Scientist: What is the target, and where does the binder sit?

Colleague: It is a DUF192 domain-containing protein from Pseudomonadota. The site combines loops with a short helix, mixing charged and hydrophobic side chains. All structures and binding effects here are computed, and none are measured.

Scientist: The target sequence is MHFDQINKYQLGFKLTLVTAALGLAACVSNAAGPGQSELATLDVRVGEHHVKAELANTDLSRQIGLMNRKELGKNSGMLFVFNRSETQCMWMKNTLIDLDVAFADPSGRILNIEQMKAGTADIHCSSGNAKLALEMNRNWFSKHGVVAGERLHVPEQAMDTQE

The starting 75-residue minibinder is FLFADDDGGSNSRLARRYYARQMGRKLRRLARATERLEELIEDGEEDSEEFQETLERFQEIQYEILLALEYPPQR

Predicted starting complex, target first:
């Protein structure tokens, strides 16, 4: 028996063990730790206001979110597009700036808006089945008169997610 | 009905259920990637583009899991 044949099972275990031990260092291309570089952006209309939102449409981009970002532009944010319309939850651990979040259903109707304090582990969840979440700087929604029941207008091609 | 903060006790249960559901989904994705890597090894395809892409996906899912373990919902 050749050494390579025996290694098939050991390679499976070695991949698991080595990747677990080196996961943070090995699988991160340009973001050491829980941060990510700026994602592709799109225009999202919120009522009559326009925002430039980074699009978080993969499991990893949604999980990292705005962690370790030191600032956002005035009308900049992040649009989360989830795989499924269900209760969605957010938290602010490792997030350095105060954010507010609007959770919205598949049509873009805002279900609830939550204020989230930087660095806290409190969980903020949608009040119903959310497909979308828009994170903005603290008080952005209130300053612009945006409340639950108003609509996020998202380009339809952005509504698709990558598993 | 207003519930982000009002579900304090229910918020913990909601958060644990959400976390468990998300973790379960990640673990199934990891298992599928592992199975595909094993198949490619059995077929002698370790140098293939598919093997490299599957390995990268496996490593990304592991990173997602490590992040989720470090930042679980509170009990």
């Amino acid at each position: 028996m050749h050494f390579d044949q025996i290694n098939k099972y050991q390679l499976g275990f070695k991949l698991t063990l080595v990747t677990a031990a080196l996961g943070l260092a090995a699988c991160v291309s340009n973001a050491a730790g829980p941060g990510q570089s700026e994602l592709a952006t799109l225009d999202v209309r919120v009522g009559e206001h326009h925002v430039k939102a980074e699009l978080a449409n993969t499991d990893l981009s949604r999980q990292i979110g705005l962690m370790n970002r030191k600032e956002l532009g005035k009308n900049s944010g992040m649009l989360f597009v989830f795989n499924r319309s269900e209760t969605q939850c957010m938290w602010m651990k490792n997030t350095l700036i105060d954010l507010d979040v609007a959770f919205a259903d598949p049509s873009g109707r805002i279900l609830n808006i939550e204020q989230m304090k930087a660095g806290t582990a409190d969980i903020h969840c949608s009040s119903g089945n959310a497909k979308l979440a828009l994170e903005m700087n603290r008080n952005w929604f209130s300053k612009h008169g945006v409340v639950a029941g108003e609509r996020l207008h998202v380009p339809e091609q952005a509504m698709d997610t990558q598993e | 009905f207003l519930f982000a903060d009002d579900d304090g006790g229910s918020n913990s249960r909601l958060a644990r259920r959400y976390y468990a559901r998300q973790m379960g989904r990640k673990l199934r994705r990891l298992a599928r990637a592992t199975e595909r890597l094993e198949e490619l090894i059995e077929d002698g395809e370790e140098d293939s583009e598919e093997f490299q892409e599957t390995l990268e996906r496996f490593q990304e899912i592991q990173y997602e899991i490590l992040l989720a373990l470090e930042y679980p919902p509170q009990r």

How do they meet?

Colleague: On the binder's first helix, Tyr18 lies against target Thr87, Gln88 and Cys89, while arginines pair with target Asp59, Glu86 and Glu163. The second helix covers target Leu60 and Gln63, and the tail reaches target Trp91. This design is our initial reference, the best so far, on which each step builds.

Scientist: Is L14A with Y63W an upgrade?

Colleague: No, a predicted downgrade. Binder Leu14 rests on target Thr87 and Cys125, and binder Tyr63 on target Leu60. With one shrunk and the other enlarged, no reliable binding arrangement emerges. Either could be responsible.

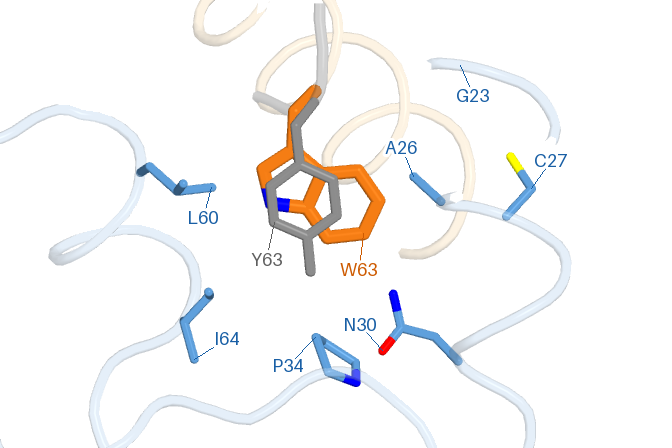
Y63W near target Pro34, Leu60 and Ile64, with the old side chain gray, the new one orange and target residues blue. The close-ups each come from a single predicted structure, whose polar contacts are dashed; a bond that most other predictions lack is treated as absent in the text.

Scientist: If the binder carried E64T, would binding get stronger?

Colleague: Yes, it is predicted to, and this becomes the reference. Binder Glu64 sits beside target Asp59, negative against negative. Threonine hydrogen-bonds to that aspartate instead and still touches target Leu60, so relief of repulsion probably helps. The binder also shifts, its Lys26 forming a salt bridge with target Asp59 and its Arg29 with target Glu163.

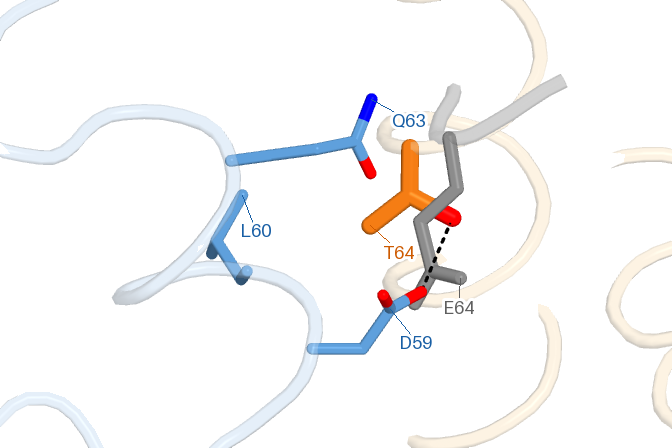
E64T with target Asp59, Leu60 and Gln63.

Scientist: Is Y63R with A68R harmful or helpful to the complex?

Colleague: Harmful, as modelled. Binder position 63 still contacts target Leu60, and position 68 still only grazes target Gln63. Neither arginine finds an acidic partner, and arginine may cover a leucine less well than an aromatic ring does.

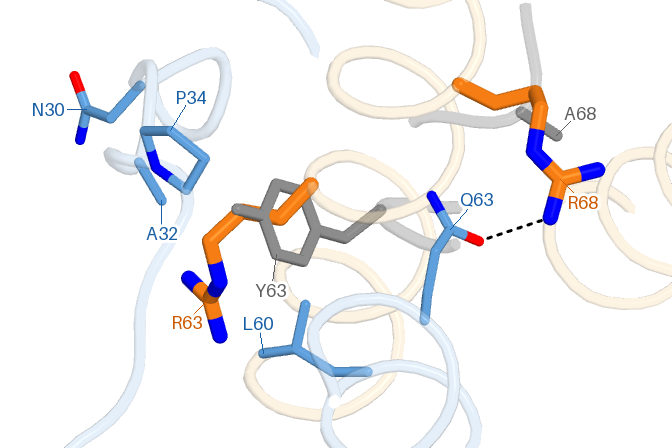
Y63R and A68R near target Pro34, Leu60 and Gln63.

Scientist: Is N11S with Q59R an upgrade?

Colleague: No, more of a sidegrade in the predictions. Serine loses binder Asn11's faint touch on target Ile123, and binder position 59 has no lasting contact either way.

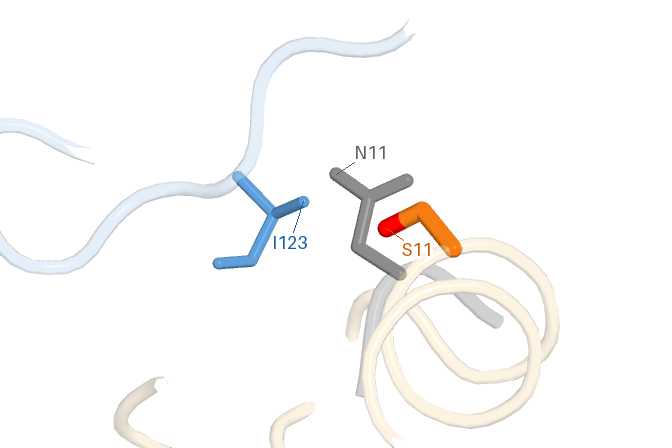
N11S near target Ile123.

Scientist: Would L14K strengthen binding?

Colleague: No, predicted binding stays about the same. Binder Leu14 contacts target Cys125, and lysine contacts both Cys125 and Thr87. Its long carbon chain probably substitutes for leucine's.

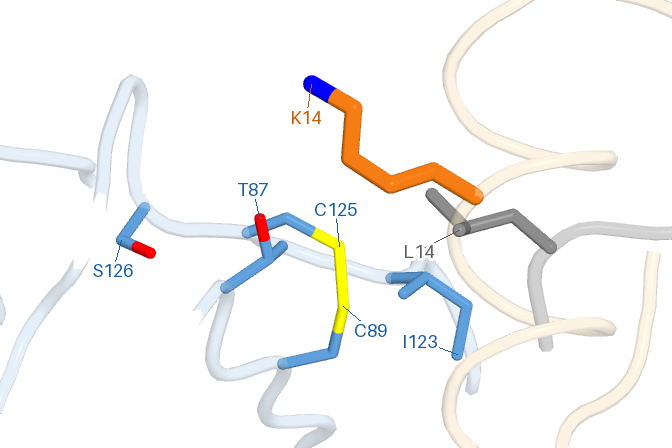
L14K with target Thr87, Ile123 and Cys125.

Scientist: Is Q74N harmful or helpful?

Colleague: Neither; it is computed as roughly neutral. Binder Gln74 only brushes target Trp91 and Lys93, and the shorter asparagine makes no stable contact.

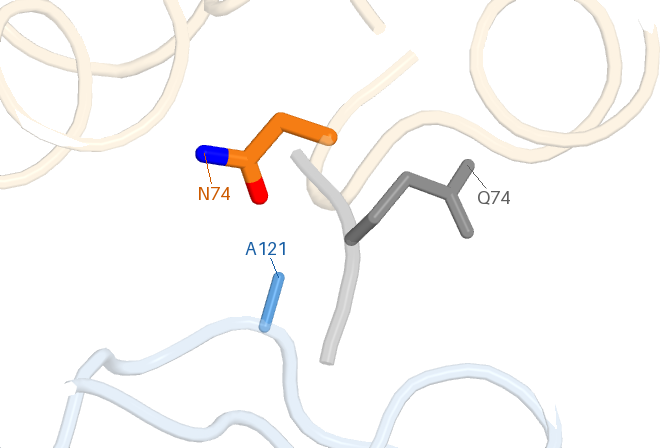
Q74N near target Ala121, with the old binder overlaid on the new pose.

Scientist: Is F1L with R75K an upgrade?

Colleague: No, a predicted sidegrade. These are the binder's two ends, and neither holds the target before or after.

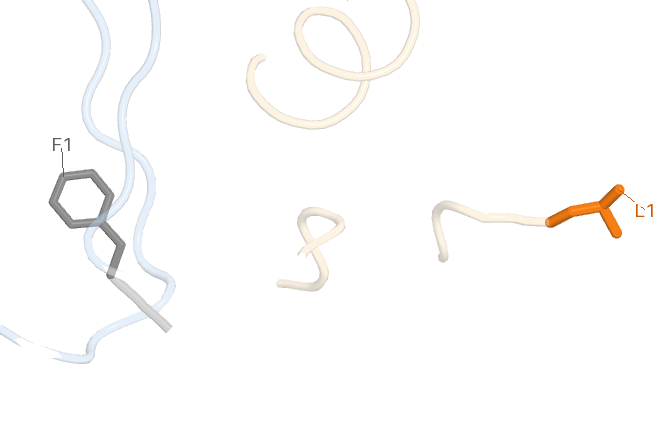
F1L, with the old binder overlaid on the new pose and no target residue close enough to draw.

Scientist: With L66A, would binding get stronger?

Colleague: No, it is expected to stay similar. Binder Leu66 has no persistent contact. The binder shifts and the alanine meets target Ala25, apparently too small a contact to matter.

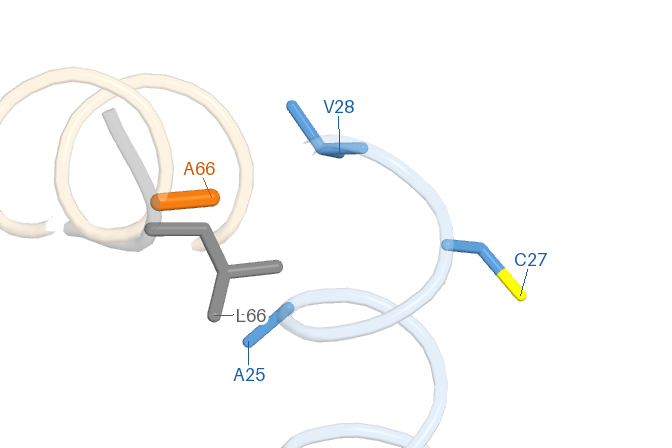
L66A near target Ala25, Cys27 and Val28.

Scientist: Does R25A with A68E harm or help?

Colleague: It does substantial predicted harm, leaving no dependable binding arrangement. Binder Arg25 lies against target Arg84, despite their like charges, and pairs with target Glu86. Alanine is too short and uncharged to replace it. However, binder position 68 also gains a negative charge near target Gln63, so the blame is unresolved.

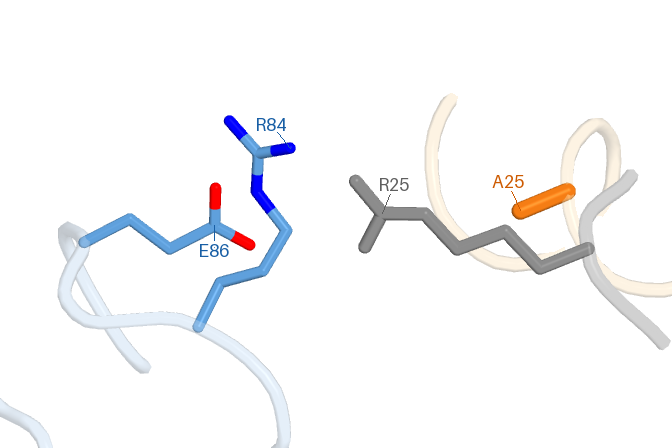
R25A with target Arg84 and Glu86.

Scientist: Is E35R an upgrade?

Colleague: No, the predictions make it a sidegrade. Binder position 35 has no steady partner on the target with either charge.

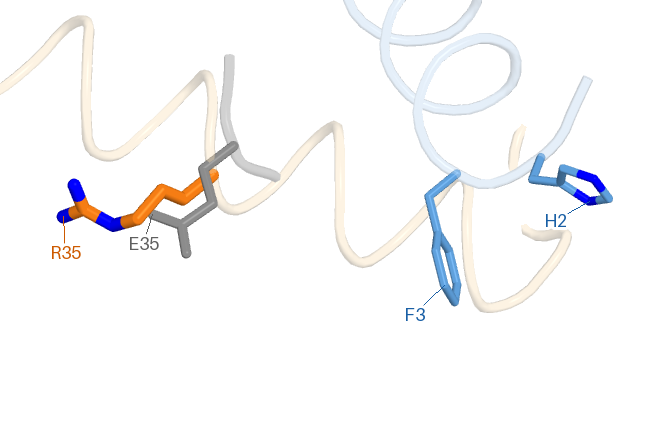
E35R near target His2 and Phe3.

Scientist: Would A15G, Q74N and R75H together strengthen binding?

Colleague: Yes, predicted binding strengthens, and all three enter the reference. The binder's tail settles onto the target. Its Asn74 hydrogen-bonds to the backbone of target Cys89 and Trp91 and touches Phe82 and Met90. Its His75, replacing an unengaged arginine, bonds to the backbone of target Arg62, Gln63 and Lys93 and lies against Met67 and Trp91. Binder Gly15 largely gives up alanine's contact with target Ile123. Anchoring the tail plausibly explains the gain, but Q74N alone was neutral, so at least one companion change seems necessary.

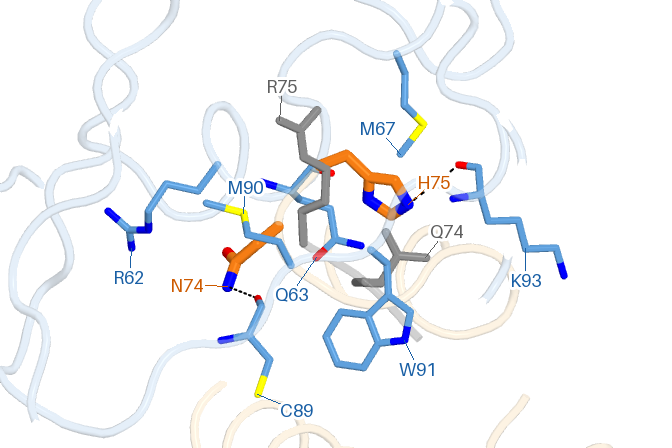
R75H and Q74N with target Arg62, Gln63, Cys89, Trp91 and Lys93.

Scientist: Are R21Y, R25Y and Q62V harmful or helpful?

Colleague: Neither; the modelled effect is roughly neutral. Both binder arginines lose their salt bridges to target Glu86. In exchange, binder Tyr21 hydrogen-bonds to target Arg84, and binder Tyr25 to target Asn83 and Glu163. Binder position 62 stays against target Ala21. Large polar side chains can apparently replace those charges.

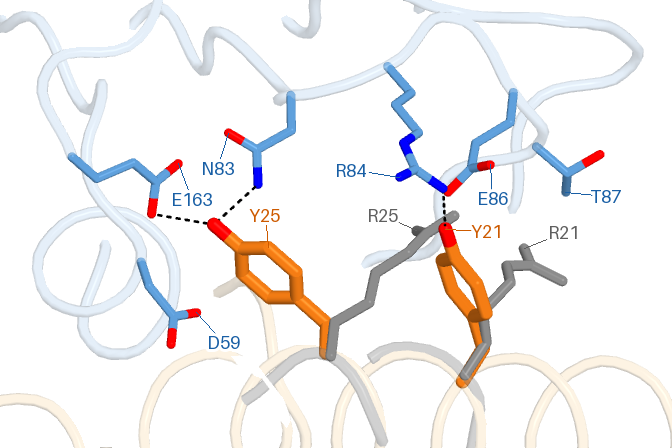
R21Y and R25Y with target Asn83, Arg84, Glu86 and Glu163.

Scientist: Is F1M with T64I and L67A an upgrade?

Colleague: No, a computed downgrade. Binder Ile64 lacks the hydroxyl that bonds to target Asp59. Binder Ala67 loses leucine's contact with target Pro34 and scarcely reaches Gln63. Binder position 1 loses only a glancing touch on target Trp91, so the other changes are likelier causes.

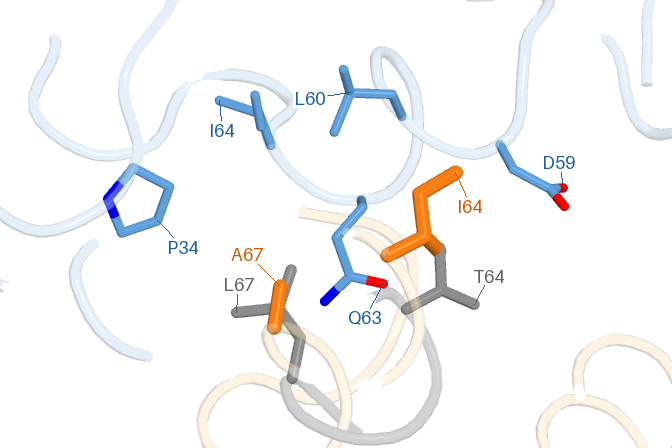
T64I and L67A with target Pro34, Asp59, Leu60 and Gln63.

Scientist: If the binder carried K26L, L67V and Y71F, would binding get stronger?

Colleague: No, it is predicted to weaken instead. Binder Leu26 touches target Asp59 but cannot keep lysine's salt bridge. Binder Val67 no longer reaches target Pro34. Binder Phe71 loses tyrosine's contacts with target Pro34, Met67 and Asn94, and a backbone hydrogen bond involving Gln63. Any of these losses could contribute.

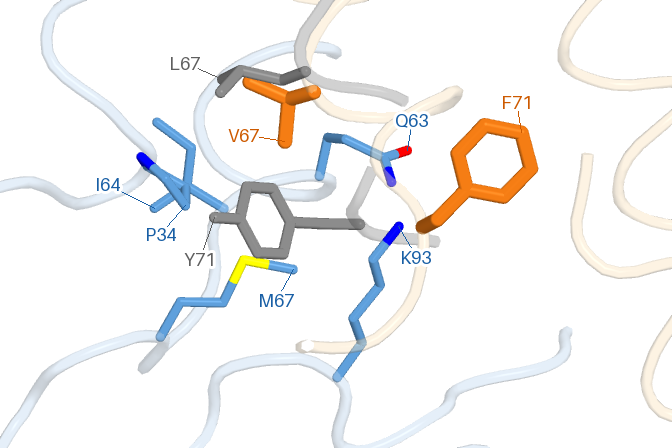
Y71F and L67V near target Pro34, Gln63, Met67 and Lys93, with the old binder overlaid on the new pose.

Scientist: Is K26R with P73L harmful or helpful?

Colleague: Helpful in the predictions, giving a new reference. Binder Arg26 preserves the salt bridge to target Asp59. Binder Pro73 touches only target Trp91, whereas leucine also covers Met90 and Ile123. That broader hydrophobic contact is a plausible cause, though neither change is tested alone. The gain comes despite binder Arg29 and Thr64 losing their bonds to target Asp59.

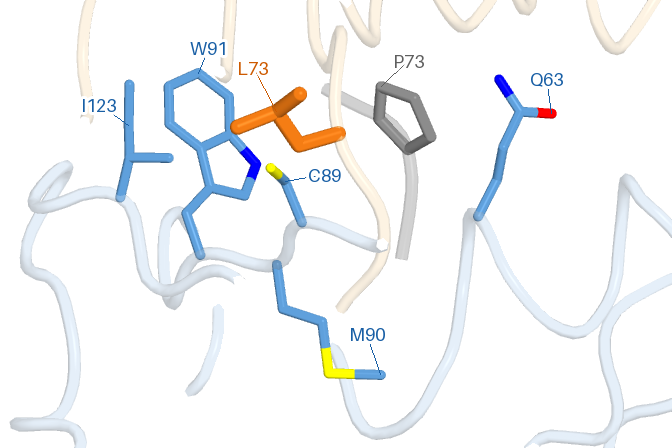
P73L with target Met90, Trp91 and Ile123.

Scientist: Is L14K with T64M and N74P an upgrade?

Colleague: No, a predicted downgrade. Binder Pro74 keeps a backbone bond with target Trp91 but loses asparagine's bond to Cys89 and its contacts with Arg62 and Met90. Binder Met64 keeps its neighbors but loses a backbone hydrogen bond involving target Gln63. Binder Lys14 still touches target Cys125 and was neutral earlier, which points toward the other changes.

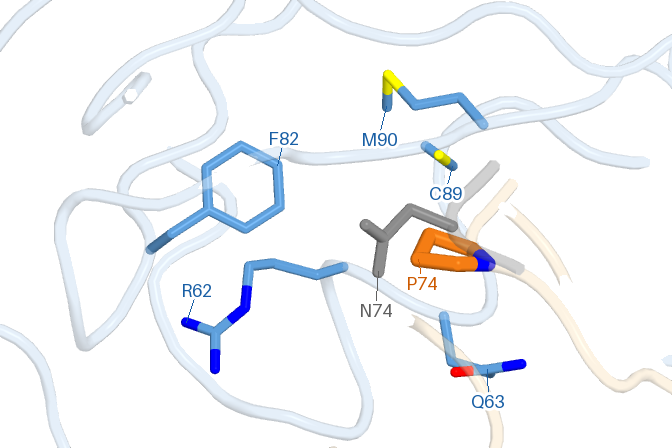
N74P with target Arg62, Phe82, Cys89 and Met90.

Scientist: Would R25H, I41R and T64Y strengthen binding?

Colleague: No, predicted binding weakens sharply. Binder His25 hydrogen-bonds to target Arg84 but loses the salt bridge to Glu86. Binder Tyr64 stays against target Asp59 and Leu60, while binder Glu60 loses contact with that leucine, perhaps through crowding. Binder position 41 stays clear of the target. The contacts don't fully explain so large a drop.

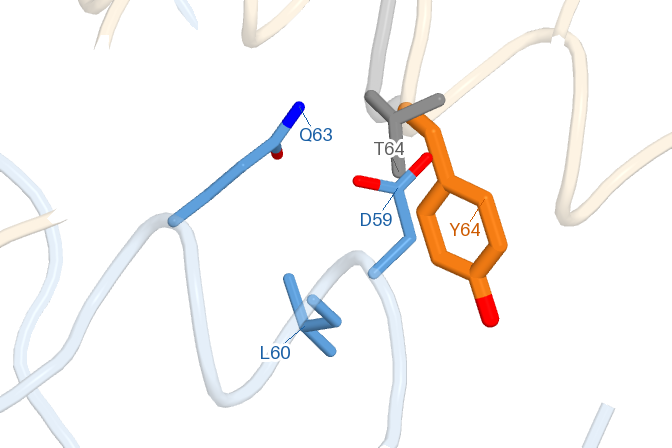
T64Y with target Asp59, Leu60 and Gln63.

Scientist: Which design comes out best?

Colleague: The one carrying A15G, K26R, E64T, P73L, Q74N and R75H. It is predicted to bind far better than the start, with a confidently modelled interface.

Its sequence is FLFADDDGGSNSRLGRRYYARQMGRRLRRLARATERLEELIEDGEEDSEEFQETLERFQEIQYTILLALEYPLNH

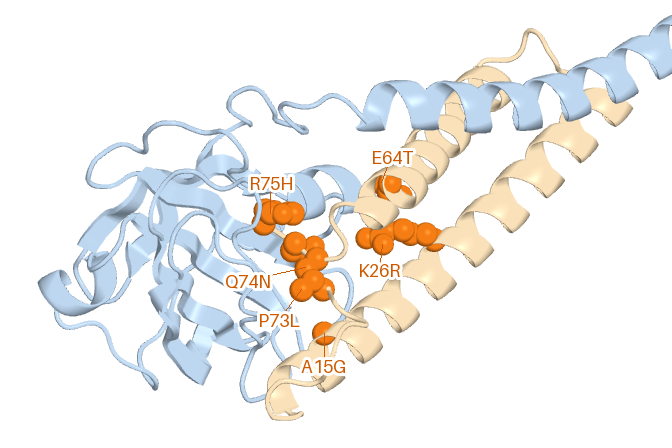
The final complex, with the target pale blue, the binder pale orange and side chains that differ from the start as orange spheres.

Scientist: What does this target want from a binder?

Colleague: The predictions favor a tail fitted around target Trp91, with hydrophobic leucine at binder position 73, and asparagine and histidine at 74 and 75 bonding to the target's backbone. Beside target Asp59, they favor a positive side chain at binder position 26 and small, uncharged threonine at 64. They retain binder Tyr18 against target Gln88, and Tyr63, Leu67 and Tyr71 over the patch around target Leu60 and Pro34. Binder positions 21 and 25 suit large polar residues, either arginine or tyrosine, near target Arg84 and Glu86.

The clearest thing to avoid is a negative charge at binder position 64. Bulkier residues there, smaller ones at 25 or 67, replacements for Tyr63 and proline at 74 also look unfavorable, though each appears only alongside other changes.